Client: Here is my target, a GNAT family acetyltransferase from Leptospira: MGPGKKNDLPQGWRIVQPEDLQTLIQMEKTVFGKSSWSNYSIQSHIESHPAWIKEEVGYVFYMDLNDFSELLRIGILPGKRKKGEAKNILHTLCDLFPKVILEVSNSNYSAISLYSKLGFLESGRRKSYYGPGEDAILMEKVR

And here is my starting minibinder, 73 residues long: REEIINAVAEKFEKEFPGRGEDFRRLMQEILAETTEPSEIVRRLRERYAGESPNLFLVASALAVLYLKLAAAQ

Here is the predicted structure of the unmutated complex.
Amino acid sequence: MGPGKKNDLPQGWRIVQPEDLQTLIQMEKTVFGKSSWSNYSIQSHIESHPAWIKEEVGYVFYMDLNDFSELLRIGILPGKRKKGEAKNILHTLCDLFPKVILEVSNSNYSAISLYSKLGFLESGRRKSYYGPGEDAILMEKVR
Amino acid sequence: REEIINAVAEKFEKEFPGRGEDFRRLMQEILAETTEPSEIVRRLRERYAGESPNLFLVASALAVLYLKLAAAQ
């Protein structure tokens, strides 16, 4: 990963700052409702792990684990979806790391389709991880 | 450093009352074997993610905070 590439985010995307906390909490509620991370989980994440935001569009929470990244959360506000924003920002993440991993509910077919189109492949499953009949699908992309 | 472990365990206890000592002990056990972020996160996911996603998310954030503070000594 070369110098300066962490600053080559797609138009309008930027690195989260501490002042973004309330905005992120609100976006998370809008996108995920009852499945939202707690406020403290969001706060603790942006204090310790990288995060990106495009105001009034979306956000990304991920971990930098040195040799690879784990995508933890991506949210795109309703009305801003299907315009390539998620694809563009995830492509950027995949360019920054030799490997990216993630976990997604087996019922989230839209996300699975997006990840598959980006070159992610299923690497495992955690049975009933999200509840009865709702498995976590483990996916990874190796560059 | 034990002092940094105690500090992050206090933060965990504050958010999840009754769970700080479990986190402290787990971190001590993990750090006796590795300081690799990926292995630390893997161990924390094994302990916490099946119980609650928020437990894992906060634990992983505090473990990374530990690593940053320990490196800055």

Where do they meet?

Consultant: Binder helix 4 lies along the target stretch from W37 to H49, while helix 3 meets target M63, L65, N66, F68, E70 and E103. Helix 1 reaches target Y40. All structures and binding effects here come from computation, not experiment. Each round alters the template, meaning the best design so far.

Client: Do E to Q at position 15, S to F at 38 and L to V at 57 disrupt the binder's association with the target?

Consultant: Yes, predicted association is badly disrupted. Binder Q15 still rests on target Y40, and F38 adds target I101 to its F68 contact. The shorter V57 keeps target W37 and S41, but neighboring V58 loses the latter. Looser packing may contribute, though no substitution is isolated.

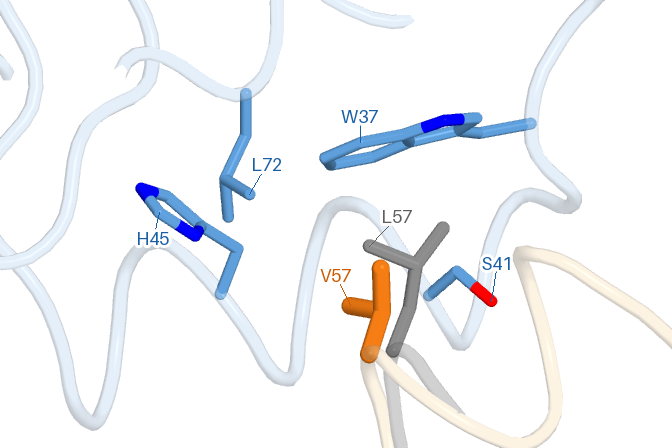
L to V at position 57 near target W37 and S41, with the old side chain gray, the new orange and target residues blue. These views use one predicted model apiece and draw its polar contacts as dashes; the text counts only contacts that most of the models share.

Client: With Q to E at position 28 and N to D at 54, would you call the binder stronger or weaker?

Consultant: Weaker, by prediction. Position 28 stays off the interface, and D54 keeps the hydrogen bonds to target S38 and S41. Contacts don't explain the decline, though a charge there may be costly to shield from water.

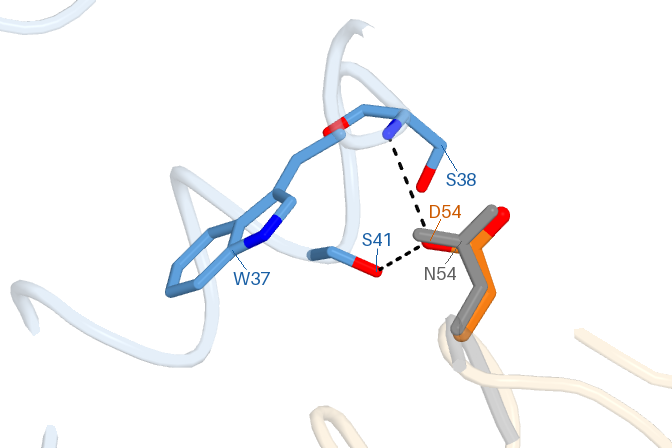
N to D at position 54 near target W37, S38 and S41.

Client: Are L to Q at position 57 and A to W at 61 expected to enhance or reduce affinity?

Consultant: They are expected to reduce it sharply, leaving no reliable placement. Glutamine makes the leucine's contact with target W37 polar, while tryptophan brings bulk where alanine fits against target S44. Either could be responsible.

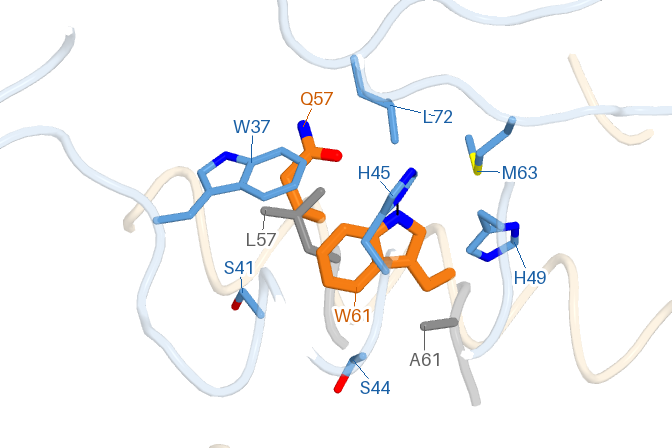
A to W at position 61 and L to Q at 57 near target W37, S41 and S44.

Client: Do E to M at position 15, S to A at 60 and L to V at 65 strengthen binding?

Consultant: No, predicted binding gets much weaker, and the docking becomes uncertain. In the template, E15 lies against target Y40, while S60 and L65 only graze the target. Such light contacts don't identify a cause.

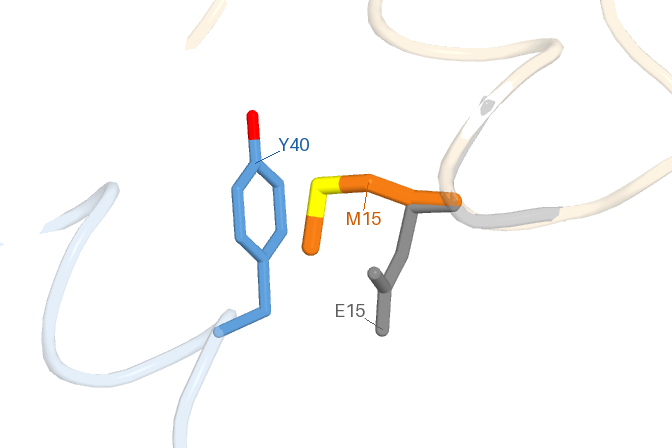
E to M at position 15 near target Y40, overlaid on the template's pose.

Client: Do S to T at position 60 and A to V at 70 disrupt association?

Consultant: No, association is predicted to improve, and this becomes the template. Binder S60 only brushes target H49 and M63, whereas T60 makes a backbone hydrogen bond with H49. That may help, although V70, away from the interface, could contribute indirectly.

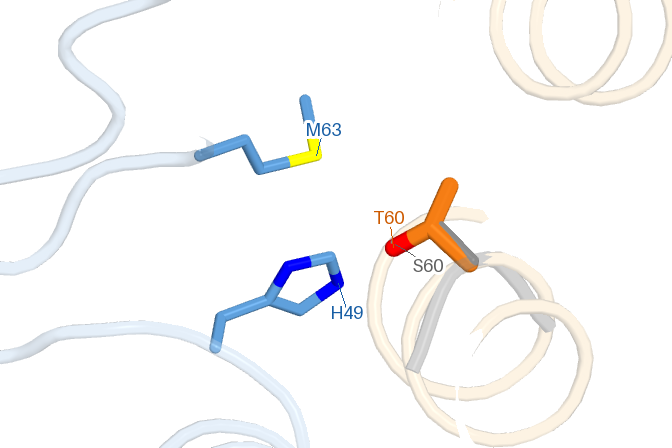
S to T at position 60 near target H49 and M63.

Client: Would R to A at position 45 and N to V at 54 give a stronger or weaker binder?

Consultant: Far weaker in the model, with no dependable binding geometry. Alanine cannot replace the arginine's salt bridges to target E70 and E103, and valine's side chain cannot hydrogen-bond to target S38 and S41. Both polar anchors go at once.

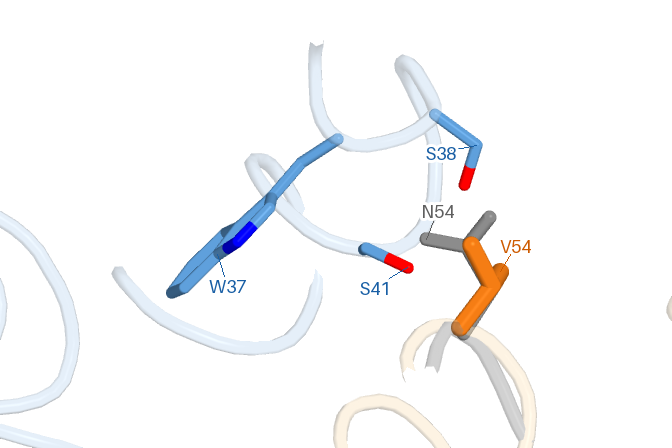
N to V at position 54 near target S38 and S41, overlaid on the template's pose.

Client: Are E to Q at position 15, V to I at 58 and V to F at 64 expected to enhance or reduce affinity?

Consultant: They are expected to enhance it, and all are carried forward. Q15 and I58 keep their predecessors' contacts around target Y40. Where V64 meets target S48 and H49, F64 spans H49 and L65, plausibly burying more nonpolar surface. Binder K68 shifts its hydrogen bond from the backbone of target S48 to that of E47. Binder T60 loses its bond, so the design can improve without it.

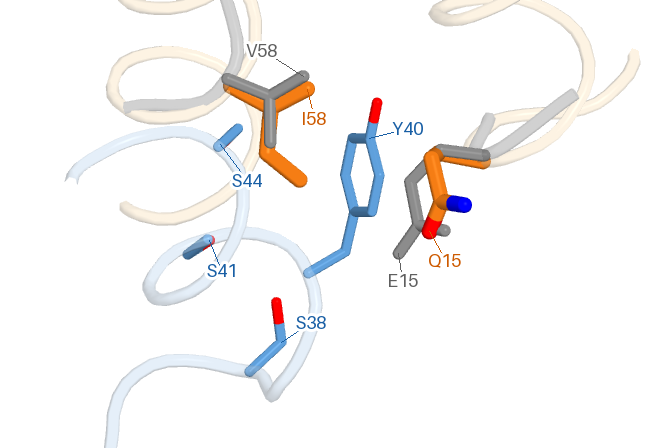
V to I at position 58 and E to Q at 15 near target Y40 and S41.

Client: Do N to H at position 54 and A to T at 61 strengthen binding?

Consultant: No, computed binding weakens greatly, and the binder's position is unresolved. Histidine may not reproduce the asparagine's hydrogen bonds to target S38 and S41, and branched threonine may crowd target S44.

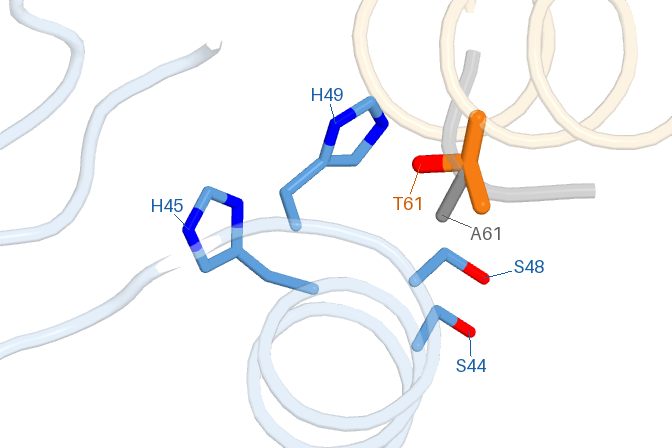
A to T at position 61 near target S44 and S48.

Client: Do K to L at position 11 and F to L at 64 disrupt association?

Consultant: Yes, severely in the prediction, and no clear complex emerges. Binder K11 only skims target Y40, but F64 lies against target H49 and L65. Losing that ring is a plausible cause, though not an isolated one.

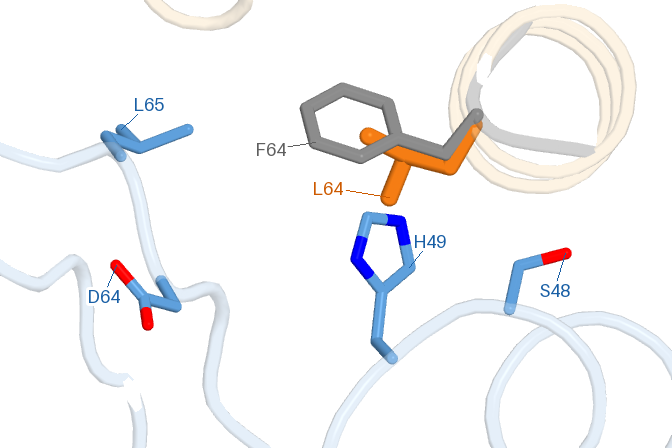
F to L at position 64 near target H49 and L65, overlaid on the template's pose.

Client: After Q to R at position 15 and S to Q at 38, is the binder stronger or weaker?

Consultant: Much weaker, as modelled. R15 adds hydrogen bonds to target Y40 and S44, and Q38 reaches beyond target F68 to I101 and K99. But the binder shifts: its P37 leaves target L65 and N66, and its V41 leaves target M63. The new bonds apparently don't repay the displaced packing.

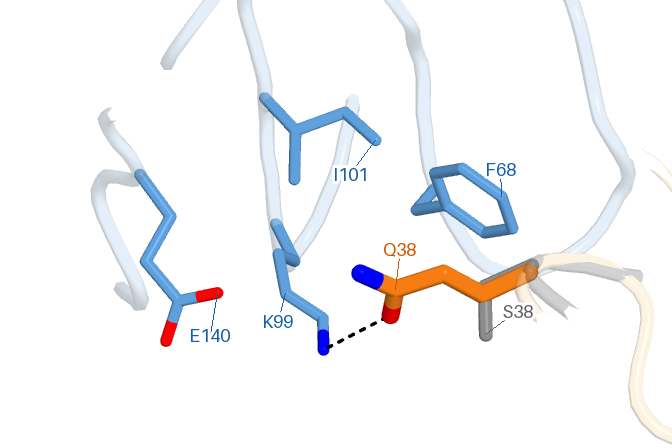
S to Q at position 38 near target F68, K99 and I101, with the template overlaid on the new pose.

Client: Should V to L at position 41, A to R at 61 and L to I at 65 enhance or reduce affinity?

Consultant: A large reduction is expected, without a trustworthy docking. Leucine enlarges the side chain against target M63, and arginine needs far more room than alanine beside target S44. Binder position 65, at the edge near target S48, also changes shape, so blame remains open.

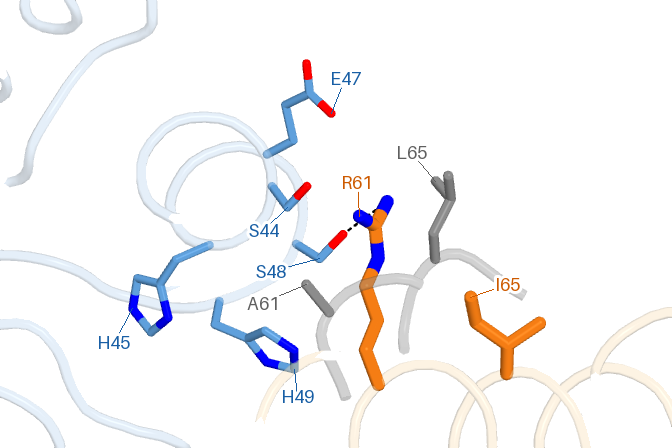
A to R at position 61 and L to I at 65 near target S44 and S48.

Client: Do V to I at position 41 and F to L at 64 strengthen binding?

Consultant: No, predicted binding falls steeply, and the placement is uncertain. Both substitutions stay hydrophobic, suggesting that shape matters too: isoleucine adds bulk against target M63, and leucine removes the flat ring against target H49 and L65.

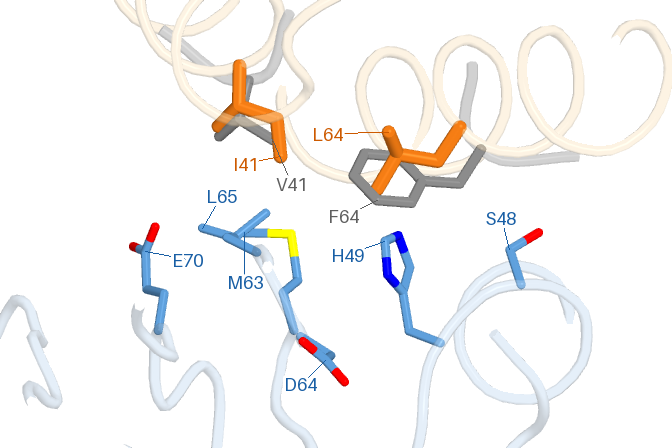
F to L at position 64 and V to I at 41 near target H49, M63 and L65.

Client: Do S to D at position 38 and L to T at 65 disrupt association?

Consultant: Yes, modelled association suffers heavily, with no settled arrangement. Aspartate puts charge where serine meets target F68. Binder L65 has little target contact, but branched threonine might destabilize its helix.

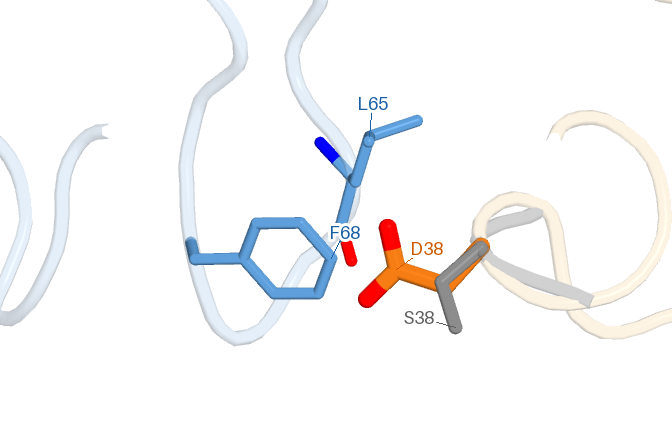
S to D at position 38 near target L65 and F68, overlaid on the template's pose.

Client: With R to N at position 45 and A to I at 61, would you call it stronger or weaker?

Consultant: Far weaker by prediction, and the binder cannot be placed reliably. Short, neutral asparagine cannot form the salt bridges to target E70 and E103, while isoleucine may crowd the close approach to target S44 and S48.

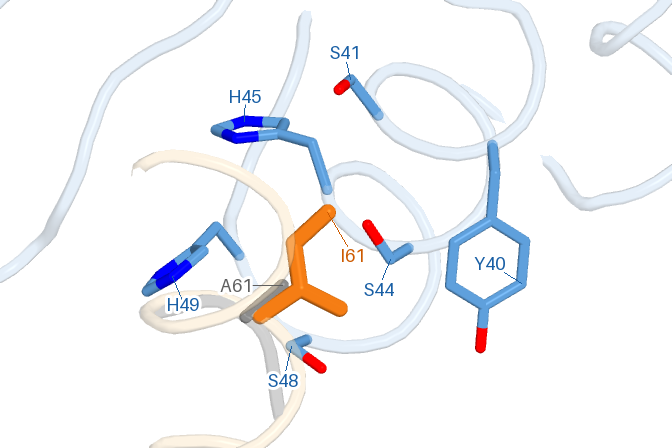
A to I at position 61 near target S44 and S48, overlaid on the template's pose.

Client: Are R to Q at position 43 and P to I at 53 expected to enhance or reduce affinity?

Consultant: They are expected to enhance it, giving a new template. Neither position steadily touches the target before or after, so contacts offer no explanation. An indirect effect on the binder's helices is possible.

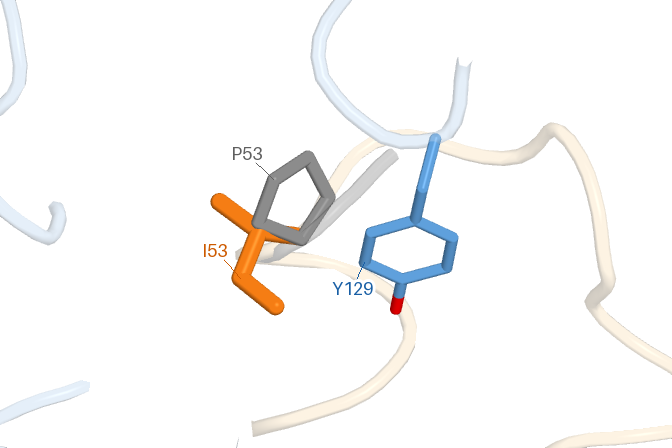
P to I at position 53, shown with target Y129.

Client: Do E to S at position 36 and I to V at 58 strengthen binding?

Consultant: No, predicted binding stays about the same, so the template stands. Binder position 36 loses a faint contact with target N66, and P37 also leaves that residue. V58 covers target Y40 and S41 as I58 does, suggesting either suffices.

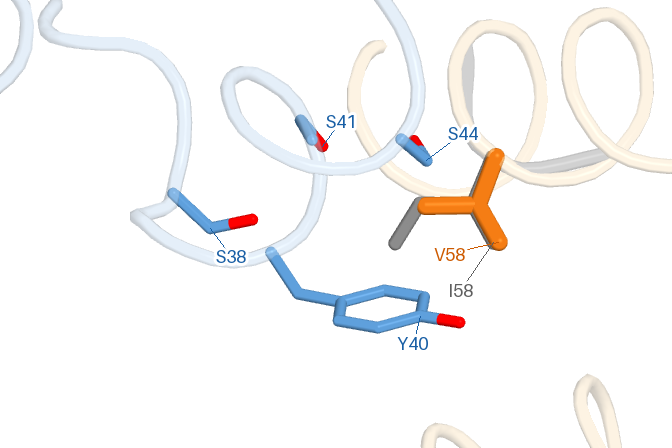
I to V at position 58 near target Y40 and S41.

Client: Do Q to M at position 15, L to F at 57 and L to F at 65 disrupt association?

Consultant: Yes, computed association is strongly disrupted, and the geometry is doubtful. Methionine removes the polar group beside target Y40, and rigid rings replace leucines near target W37 and S48. F57 may fit poorly, but the effects are inseparable.

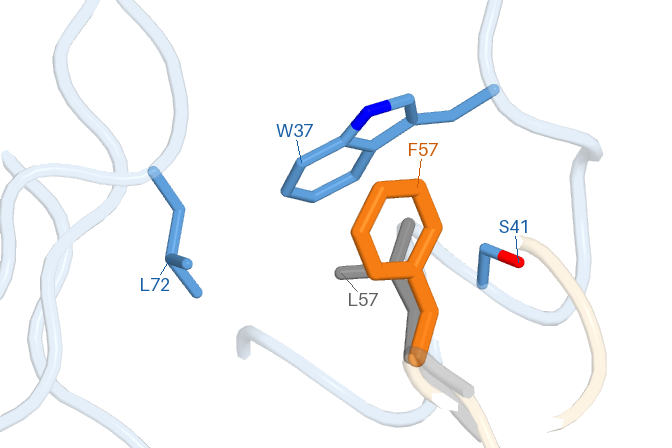
L to F at position 57 near target W37 and S41, overlaid on the template's pose.

Client: Would A to H at position 61 and F to L at 64 make a stronger or weaker binder?

Consultant: Much weaker, the model predicts. H61 still meets target S44 and hydrogen-bonds to S48, but L64 gives up target L65 and scarcely reaches H49. Binder N54 also loses a bond to target S38, and P37 loses its packing, suggesting strain across the interface.

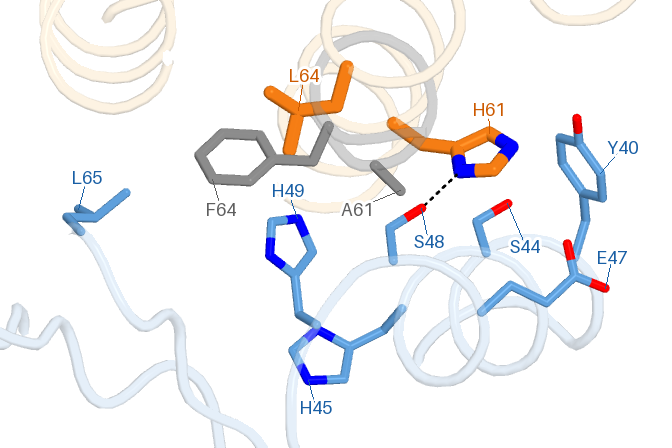
A to H at position 61 and F to L at 64 near target S44, S48 and H49.

Client: Are V to F at position 41 and A to G at 61 expected to enhance or reduce affinity?

Consultant: They are expected to reduce it. F41 extends from target M63 to L65 and E70. G61 keeps the backbone bond to target S48 but loses the packing against S44, and glycine tends to loosen helices. Broader contact at 41 doesn't rescue the pair.

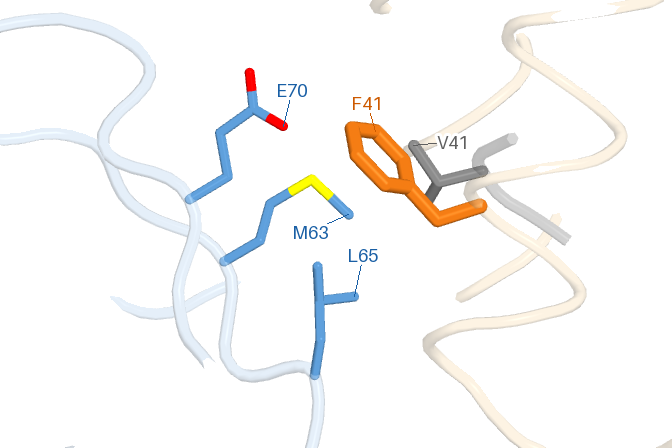
V to F at position 41 near target M63, L65 and E70.

Client: Which design comes out best?

Consultant: The template carrying Q15, Q43, I53, I58, T60, F64 and V70. It is predicted to bind far better than the start, with a confidently modelled interface: REEIINAVAEKFEKQFPGRGEDFRRLMQEILAETTEPSEIVRQLRERYAGESINLFLIATALAFLYLKLVAAQ

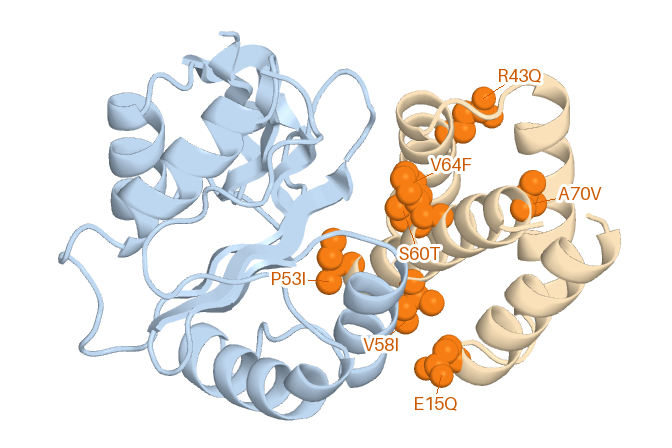
The final complex, target pale blue and binder pale orange, with side chains that differ from the start as orange spheres.

Client: So what does this target want?

Consultant: The predictions favor two polar anchors on the binder: R45 pairing with target E70 and E103, despite nearby R126, and neutral N54 bonding to target S38 and S41. They also favor fitted nonpolar side chains: leucine at 57 against target W37, isoleucine or valine at 58 against Y40, valine at 41 against M63, and phenylalanine at 64 across H49 and L65. Binder A61 and S38 are best kept small, with Q15 against target Y40, P37 against target L65 and N66, and K68 reaching the backbone of target E47.

They disfavor bulk or glycine at binder position 61, larger residues at 38 or 41, leucine at 64, and replacing the binder's anchors, L57 or L65. Those substitutions all come in combinations, so each warning is an inference. Throughout, extra contacts are a poor bargain when they displace the existing fit.